Student: The target is the three component ABC system middle component from Vibrio nigripulchritudo.
Target sequence: MTMTQATIVYALVSDKKLLSYLSKKGRIVRNVEQLVIDNPDSISNFSSKYISYIPVVFNAIQYLNDMDYIDLKEENLVLKKKKEIPKPSEIGKSADKYFKSSKNISNILSDNISDVFLNLRIEL
Starting binder sequence: MSRREEIGEAAAPLARLLREAGDELARAARENPELDRRRNRRVLEFAERYGDPSSDLRRLVERFLRLR

Structure prediction before any mutation:
Amino acid sequence: MTMTQATIVYALVSDKKLLSYLSKKGRIVRNVEQLVIDNPDSISNFSSKYISYIPVVFNAIQYLNDMDYIDLKEENLVLKKKKEIPKPSEIGKSADKYFKSSKNISNILSDNISDVFLNLRIEL
Amino acid sequence: MSRREEIGEAAAPLARLLREAGDELARAARENPELDRRRNRRVLEFAERYGDPSSDLRRLVERFLRLR
């Protein structure tokens, strides 16, 4: 997973409505276009929320690398399985939804990254 | 293993780690703002080392620096 993809993952799971949509049992989201069509209200303000998350996501990536939870390899993040994941917090209670949404997130991120940004209305 | 399957396996644990790290960093930044400045330097150094000027990563780093 690239750093760019990680920023999108963070923004998707940080929006409660989008996370609920993506984690619904039986939900199949084939691509980013389907996400946009099904969630016009959430997507209308997604770009401003995504940009506001950039500082926290890059700082979090650096923190996770400093703590040896991940390696940074050619813009890729690689999880280090030897590290114990911290105990659940308020965010940890959402971990079941992250698991349920993972296939749909992978479908969305499998498109060309430029097309993903275009559909999410993210201007760099 | 396919690229899509690799993304799918990483998405949930990465989401949890990023969210937990972000919350911890927000708490720590209220207590020690200098920590944020040091971390910003590492991101810039990474982008300068591996990024080309048109890459998505470089653009994200430049946006990040303007926000900080």
All binding results here are computed from modelled complexes of binder and target, not measured. Trial 1 puts phenylalanine in place of Leu57, on the binder's helix 3. How does it compare with the parent, the starting design?

Tutor: Predicted affinity stays about level, so the parent is unchanged. Leu57 rests against the target's Met3, Phe58 and Glu75, and Phe57 meets the same residues. One hydrophobic side chain replaces another, which may be why so little changes.

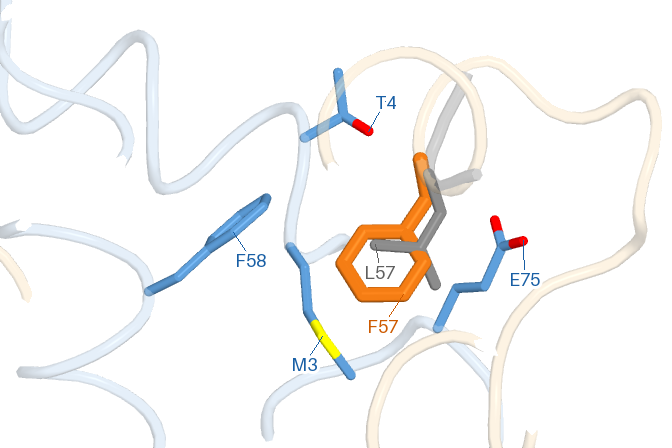
Phenylalanine in place of Leu57, with the old side chain gray, the new one orange, and the target's Met3, Thr4, Phe58 and Glu75 blue. Dashes in these pictures mark polar contacts in a single prediction; the discussion ignores those that don't recur across predictions.

Student: Trial 2 places phenylalanine in place of Ala10, on helix 1. What does the larger side chain do?

Tutor: It underperforms the parent in silico and is dropped. Ala10 only grazes the target's Met1 and Leu79, while Phe10 presses against both, plus Leu77 and Val78. More contact does not bring better predicted binding here; perhaps the ring is too bulky for the space.

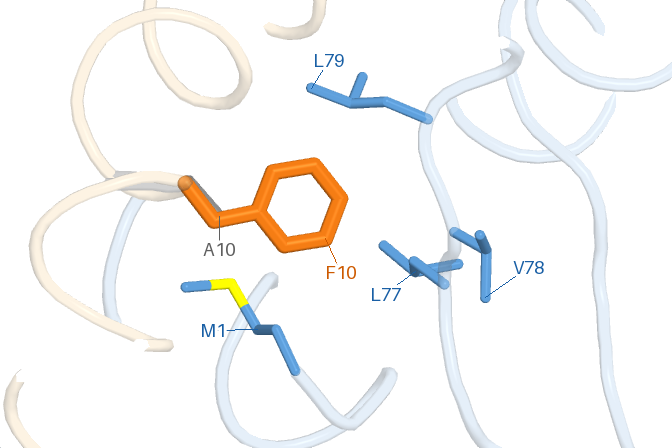
Phenylalanine in place of Ala10, near the target's Met1, Leu77, Val78 and Leu79.

Student: Trial 3 combines four substitutions: valine in place of Ile7, phenylalanine in place of Arg42, lysine in place of Phe46 and methionine in place of Leu67.

Tutor: Computed binding goes down, and the parent stays. Val7 loses most of Ile7's hold on the target's Ser106 and Leu109. Phe42 gives up a salt bridge with Asp66 but reaches Leu72. Lys46 keeps Leu72 and loses Met3, while Met67 keeps Ile51 and adds Pro55. A charged lysine probably suits the greasy surface near Met3 less well than phenylalanine, but the trial cannot separate the four effects.

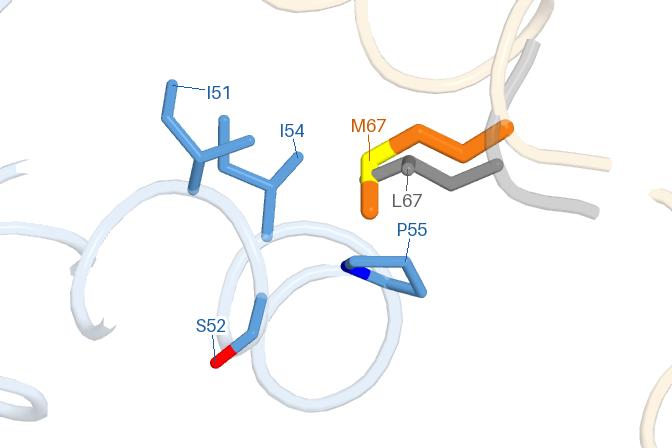
Methionine in place of Leu67, near the target's Ile51, Ser52, Ile54 and Pro55.

Student: Trial 4 stays on helix 1, with glutamine in place of Arg16, phenylalanine in place of Leu18 and arginine in place of Glu20.

Tutor: There is no clear change in predicted affinity, so the parent remains. Gln16 keeps the target's Tyr98 but leaves Ile85. Phe18 holds Ala6 and Leu64 and adds Tyr10, Val57, Ala60 and Ile61. Arg20 merely comes near Glu90. Meanwhile the binder's unchanged Arg19 loses Tyr10, Val13 and Ser14, so gains and losses may offset each other.

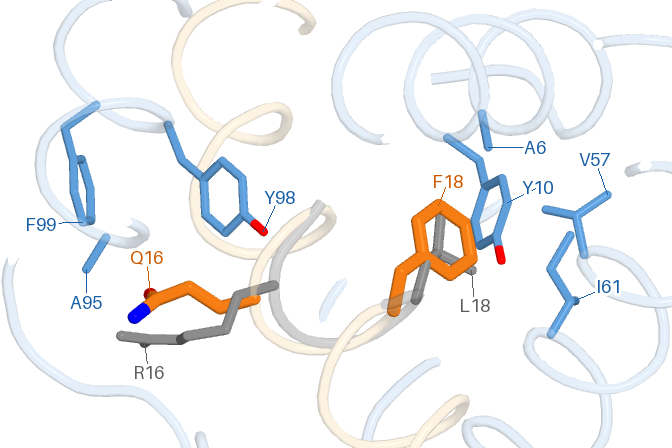
Phenylalanine in place of Leu18 and glutamine in place of Arg16, with the target's Ala6, Tyr10, Val57, Ile61, Ala95, Tyr98 and Phe99.

Student: Trial 5 uses methionine in place of Arg19, phenylalanine in place of Tyr50 and tryptophan in place of Phe64, on helices 1, 2 and 3 respectively.

Tutor: This set outperforms the parent in silico, and all three substitutions carry forward. Met19 keeps the target's Tyr10 and Val13, trading Ser14 for Tyr98. Phe50 now packs against Met3 and Leu72, where Tyr50 had only brushed Glu75. Trp64 stays on Ile54 and Pro55. Added hydrophobic contact around Met3 may contribute, though no single change can claim the gain.

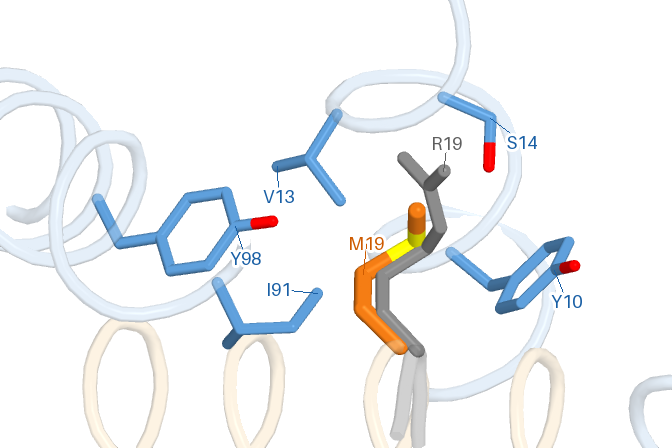
Methionine in place of Arg19, near the target's Tyr10, Val13, Ser14, Ile91 and Tyr98.

Student: On this new parent, trial 6 tests arginine in place of Glu31, leucine in place of Phe46 and phenylalanine in place of Leu57.

Tutor: Predicted affinity decreases, and the parent stays. Phe46 lies against the target's Met3, Phe58, Ile61 and Gln62; Leu46 keeps only Met3. Phe57 holds Met3 and Phe58 but loses Glu75, and position 31 has no steady target contact either way. The smaller, non-aromatic leucine probably fills the site at 46 less well, although the substitutions are not tested separately.

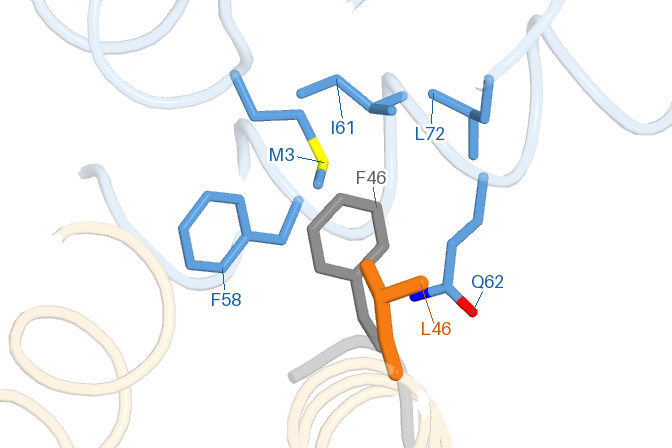
Leucine in place of Phe46, near the target's Met3, Phe58, Ile61, Gln62 and Leu72.

Student: Trial 7 brings methionine in place of Arg16, proline in place of Glu24 and aspartate in place of Phe46.

Tutor: Together they are expected to hurt badly, so none is kept. Met16 stays on the target's Tyr98 but exchanges Ile85 and Lys87 for Pro88 and Phe99. Position 24 touches nothing steadily before or after. Asp46 retains only Gln62, and the whole modelled pose shifts. A negative charge is likely a poor match for the hydrophobic residues Phe46 had covered, but the blame remains shared.

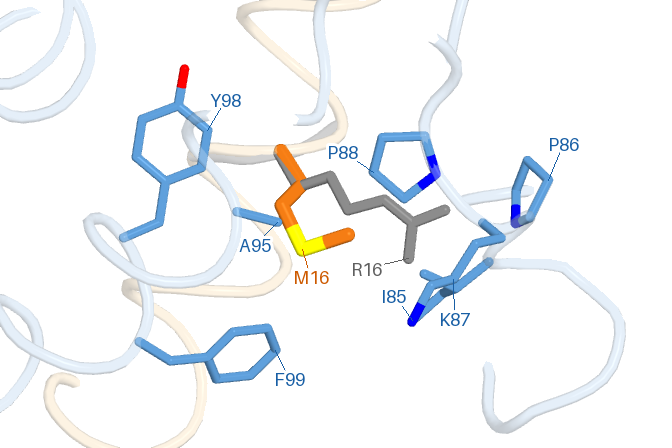
Methionine in place of Arg16, near the target's Ile85, Pro86, Lys87, Pro88, Ala95, Tyr98 and Phe99.

Student: Trial 8 is a single substitution on helix 2: leucine in place of Arg39.

Tutor: Predicted affinity rises, and Leu39 joins the parent. Because it is the only change, the gain belongs to it. Yet the local contacts do not explain why: both residues pack on the target's Asn59 and hydrogen-bond to it through their backbone. Elsewhere, the binder's Arg63 gains a salt bridge with Glu123 while Arg42 loses one with Asp66.

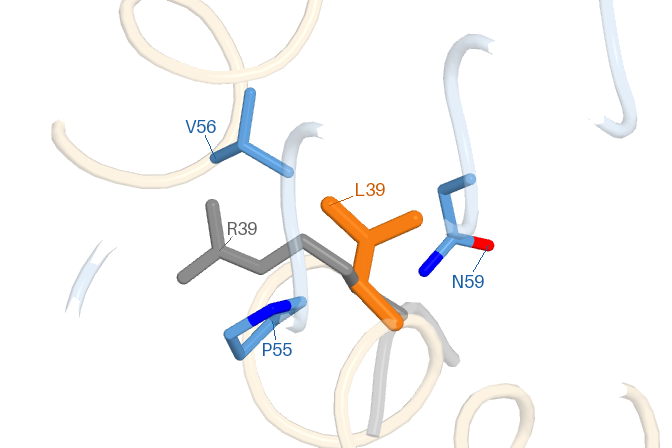
Leucine in place of Arg39, near the target's Pro55, Val56 and Asn59.

Student: Trial 9 has leucine in place of Arg4, methionine in place of Leu17 and serine in place of Asp52, which sits in a loop.

Tutor: The trio underperforms in silico, leaving the parent as it was. Arg4 hydrogen-bonds to the target's Asn107, makes a backbone hydrogen bond to Ser106 and packs on Ser110, despite lying near the like-charged Lys103. Leu4 only packs on Ser106. Met17 keeps its neighbors and adds Leu79; Ser52 gains a backbone hydrogen bond to Glu75. The likeliest cost is at position 4, since leucine's side chain cannot hydrogen-bond, but that is not isolated.

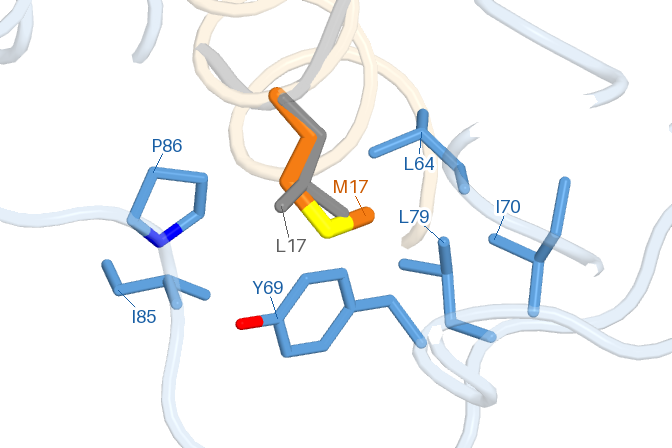
Methionine in place of Leu17, near the target's Leu64, Tyr69, Ile70, Leu79, Ile85 and Pro86.

Student: Trial 10 introduces tyrosine in place of Ala12, serine in place of Met19 and tyrosine in place of Phe50.

Tutor: Computed binding barely moves, so the parent holds. Tyr12 keeps the target's Tyr98 and Phe99, and its side chain hydrogen-bonds to the backbone of Pro86. Ser19 retains Tyr98 but loses Tyr10, Val13, Ser14 and Ile91. Tyr50 still packs on Met3 and Leu72. The new contacts at 12 may balance those lost at 19.

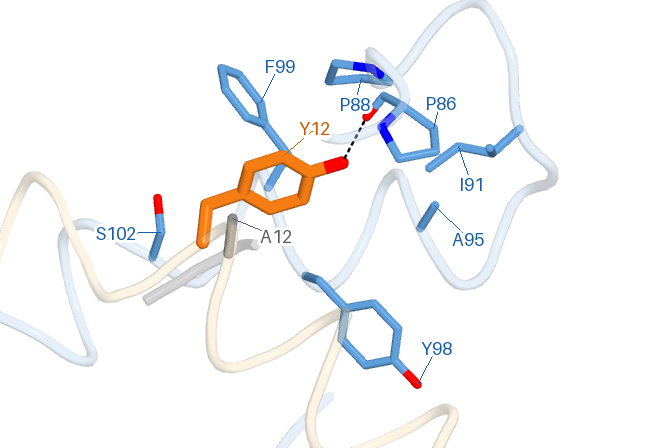
Tyrosine in place of Ala12, near the target's Pro86, Pro88, Ile91, Ala95, Tyr98, Phe99 and Ser102.

Student: Trial 11 makes four substitutions: phenylalanine in place of Arg4, serine in place of Arg16, asparagine in place of Asp23 and leucine in place of Phe50.

Tutor: Predicted affinity falls sharply, and the parent stays. Phe4 has no steady contact, so Arg4's hydrogen bonds to the target's Ser106 and Asn107 vanish. Leu50 leaves Met3 and Leu72 and just grazes Glu75. Ser16 still meets Tyr98, and Asn23 gains a hydrogen bond to Tyr10. Losing polar contacts at 4 and aromatic packing at 50 probably matters, in proportions the trial cannot show.

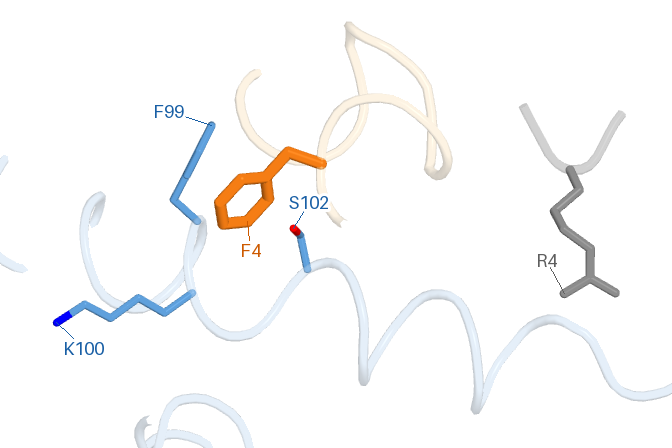
Phenylalanine in place of Arg4, with the old binder laid onto the new pose and the target's Phe99, Lys100 and Ser102 shown.

Student: Trial 12 offers tyrosine in place of Leu18, valine in place of Leu25 and tyrosine in place of Arg42.

Tutor: The combination is expected to hurt a great deal, and it is set aside. In the parent, Leu18 packs on the target's Ala6, Tyr10 and Leu64, Leu25 on Asn59 and Ala60, and Arg42 hydrogen-bonds to Gln62. The variant's modelled placement is too uncertain to read new contacts. Tyrosine's polar hydroxyl may sit poorly in Leu18's mostly hydrophobic surroundings, but that is only a guess.

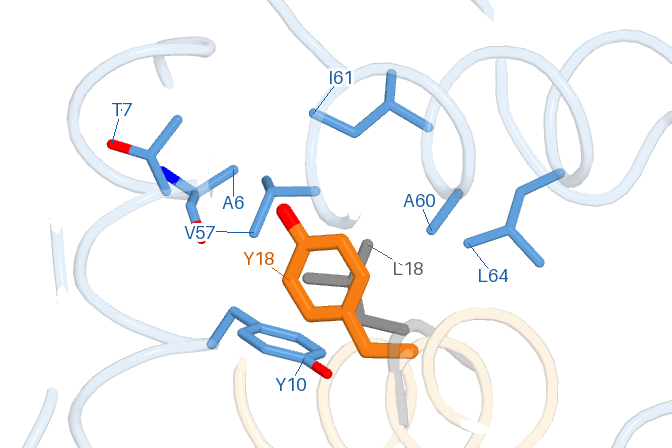
Tyrosine in place of Leu18, near the target's Ala6, Thr7, Tyr10, Val57, Ala60, Ile61 and Leu64.

Student: Trial 13 includes isoleucine in place of Ala12, methionine in place of Arg16, isoleucine in place of Trp64 and arginine in place of Leu67.

Tutor: Computed binding goes down steeply; the parent is retained. There, Ala12 packs on the target's Tyr98 and Phe99, Arg16 on Tyr98, Trp64 on Ile51, Ile54 and Pro55, and Leu67 on Ile51. Again the model gives no trustworthy placement for the variant. Charged Arg67 is plausibly a poor partner for greasy Ile51, but any of the four could contribute.

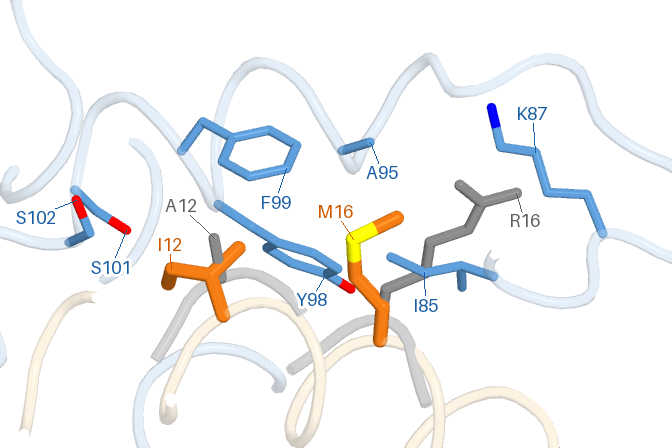
Methionine in place of Arg16 and isoleucine in place of Ala12, near the target's Ile85, Lys87, Ala95, Tyr98, Phe99, Ser101 and Ser102.

Student: Trial 14 tests phenylalanine in place of Ala10 alone, on the current parent.

Tutor: It underperforms by a wide margin in silico, and Ala10 stays. Phe10 packs on the target's Leu79, but neighboring binder residues lose contacts: Ile7 with Met1, Ala11 with Ile105 and Leu14 with Leu77. The ring's bulk probably disturbs how helix 1 sits.

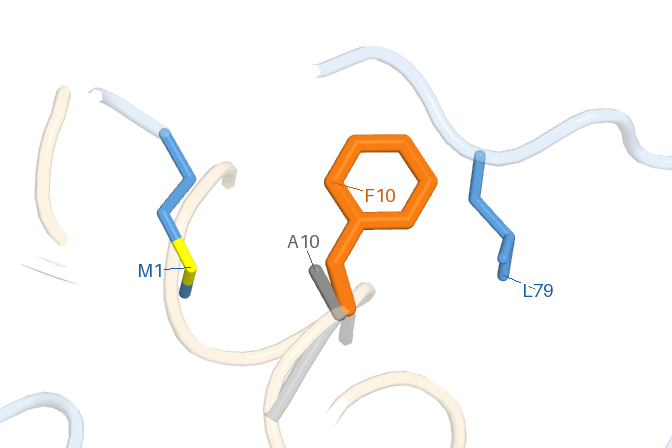
Phenylalanine in place of Ala10, near the target's Met1 and Leu79.

Student: Trial 15 puts lysine in place of Arg4, aspartate in place of Ala15 and isoleucine in place of the loop residue Ser55.

Tutor: Predicted affinity drops heavily, so the parent continues. Besides Arg4's contacts, the parent has Ala15 against the target's Val13 and Tyr98, and Ser55 hydrogen-bonded to Glu75. The variant has no reliable modelled placement. Isoleucine's side chain cannot replace Ser55's hydrogen bond, which may be part of the cost; lysine and aspartate cannot be judged separately.

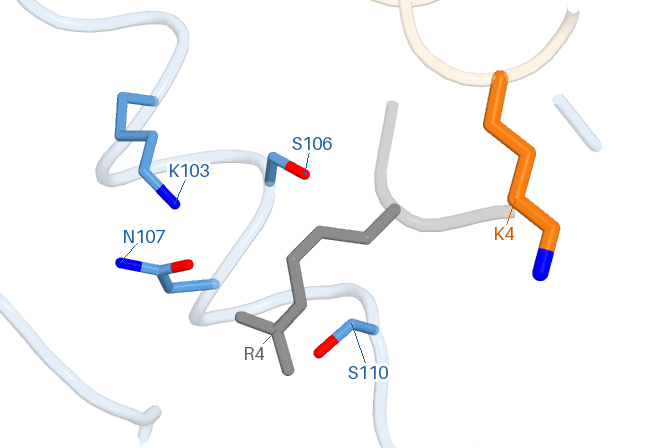
Lysine in place of Arg4, with the variant laid onto the earlier design's pose and the target's Lys103, Ser106, Asn107 and Ser110 shown.

Student: Trial 16 has valine in place of Ala11, methionine in place of Leu14 and tryptophan in place of Leu60.

Tutor: These are expected to hurt severely, and the parent stands. Val11 keeps the target's Ser102 and Ile105. Met14 keeps Met1, Leu77 and Leu79, swapping Ala6 for Ile70. Trp60 leaves Tyr50, Phe117 and Leu124 for Ile51 and Ile54, while the binder's Leu18 loses Tyr10 and Leu64. Tryptophan may be too large for Leu60's place, though the effects are combined.

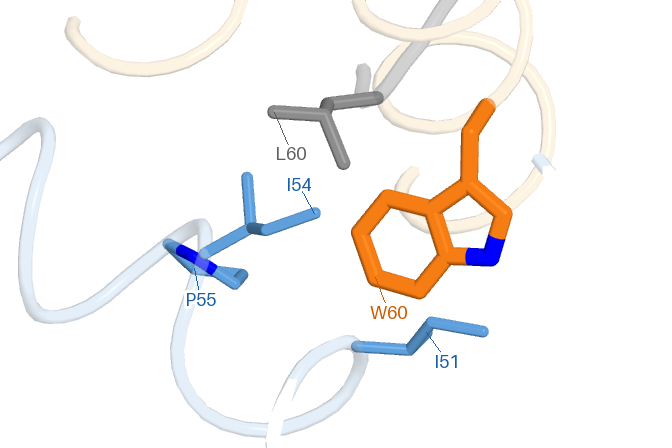
Tryptophan in place of Leu60, with the old binder laid onto the new pose and the target's Ile51, Ile54 and Pro55 shown.

Student: Trial 17 combines phenylalanine in place of Leu39, tyrosine in place of Phe50, valine in place of Leu60 and threonine in place of Arg66.

Tutor: Predicted affinity increases, and all four substitutions enter the parent. Phe39 keeps both the packing and the backbone hydrogen bond at the target's Asn59. Tyr50 holds Met3 and Leu72 and adds Glu74. Val60 keeps Tyr50, Phe117 and Leu124 and gains Ile54. Thr66 has no steady contact, where Arg66 had little. Compact Val60 may fit its hydrophobic surroundings well, but the credit is shared.

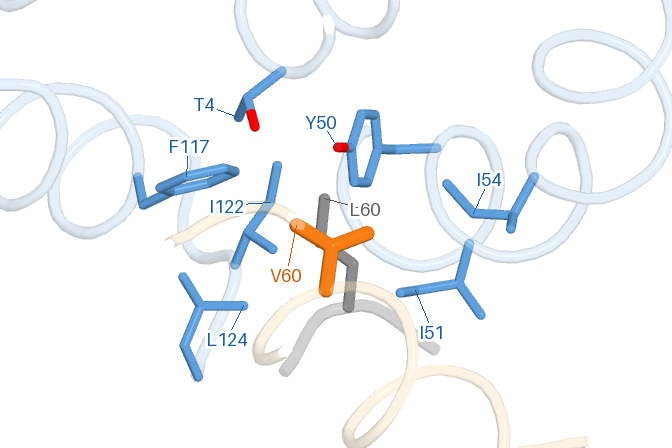
Valine in place of Leu60, near the target's Thr4, Tyr50, Ile51, Ile54, Phe117, Ile122 and Leu124.

Student: Trial 18 places phenylalanine in place of Ala10 on this latest parent.

Tutor: Computed binding goes down by a large amount, so the substitution is rejected. Phe10 packs on the target's Leu79, and the binder's Arg4 gains a hydrogen bond to Ser110. Those gains do not explain the drop; excess bulk at position 10 remains the simplest inference.

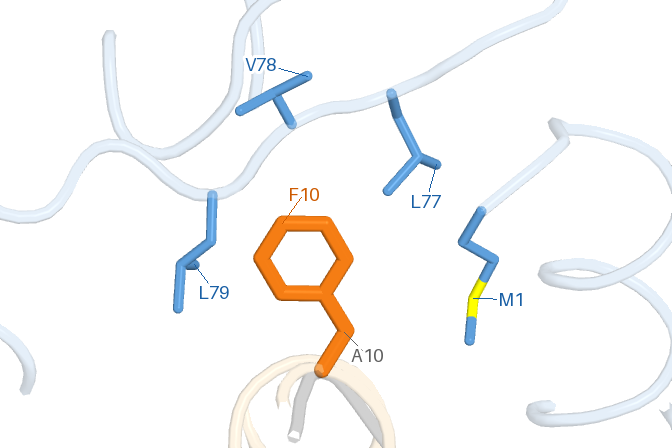
Phenylalanine in place of Ala10, near the target's Met1, Leu77, Val78 and Leu79.

Student: Which design finishes best, and what does this target want from a binder?

Tutor: The best is the parent formed in trial 17, whose predicted affinity is far above the starting design's.
Final binder sequence: MSRREEIGEAAAPLARLLMEAGDELARAARENPELDRRFNRRVLEFAERYGDPSSDLRRVVERWLTLR

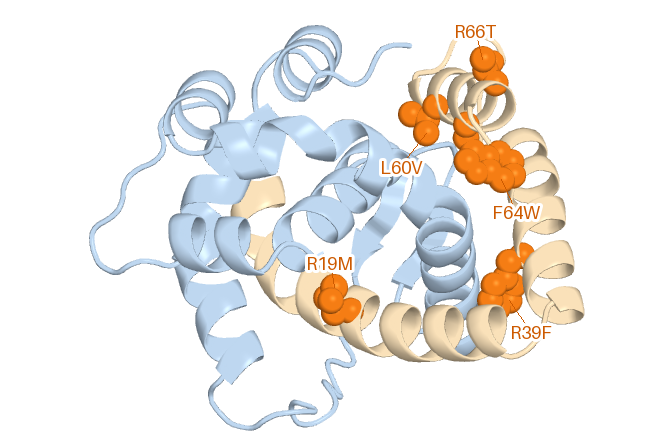
The whole final complex, with the target pale blue, the binder pale orange and side chains that differ from the start shown as orange spheres.

Tutor: The clearest lesson is at position 10: the predictions favor small alanine, since phenylalanine alone lowers predicted affinity on each parent tested. Position 39 gives the other isolated gain, leucine over arginine; phenylalanine also appears there in a successful group.

The remaining lessons are more tentative, because substitutions came together. Around the target's Met3 and Leu72, the predictions favor aromatic residues: phenylalanine at 46, and phenylalanine or tyrosine at 50. Lysine, leucine and aspartate at 46, and leucine at 50, all occur in groups that fare worse. At 57, leucine and phenylalanine look interchangeable when tested alone.

On helix 3, tryptophan at 64 suits the target's Ile51, Ile54 and Pro55, and compact valine at 60 suits the hydrophobic surface near Phe117 and Leu124. Tryptophan at 60 is best avoided. On helix 1, keep Arg4 for its polar contacts with Ser106, Asn107 and Ser110; leucine, phenylalanine and lysine there all belong to losing groups. Leucine at 18 suits Ala6, Tyr10 and Leu64, with phenylalanine a possible alternative. In the loop, Ser55 offers a hydrogen bond to Glu75 worth preserving.

Overall, the predictions favor hydrophobic and aromatic side chains sized to the target's greasy surface, polar ones where they meet hydrogen-bonding partners, and no added bulk at position 10.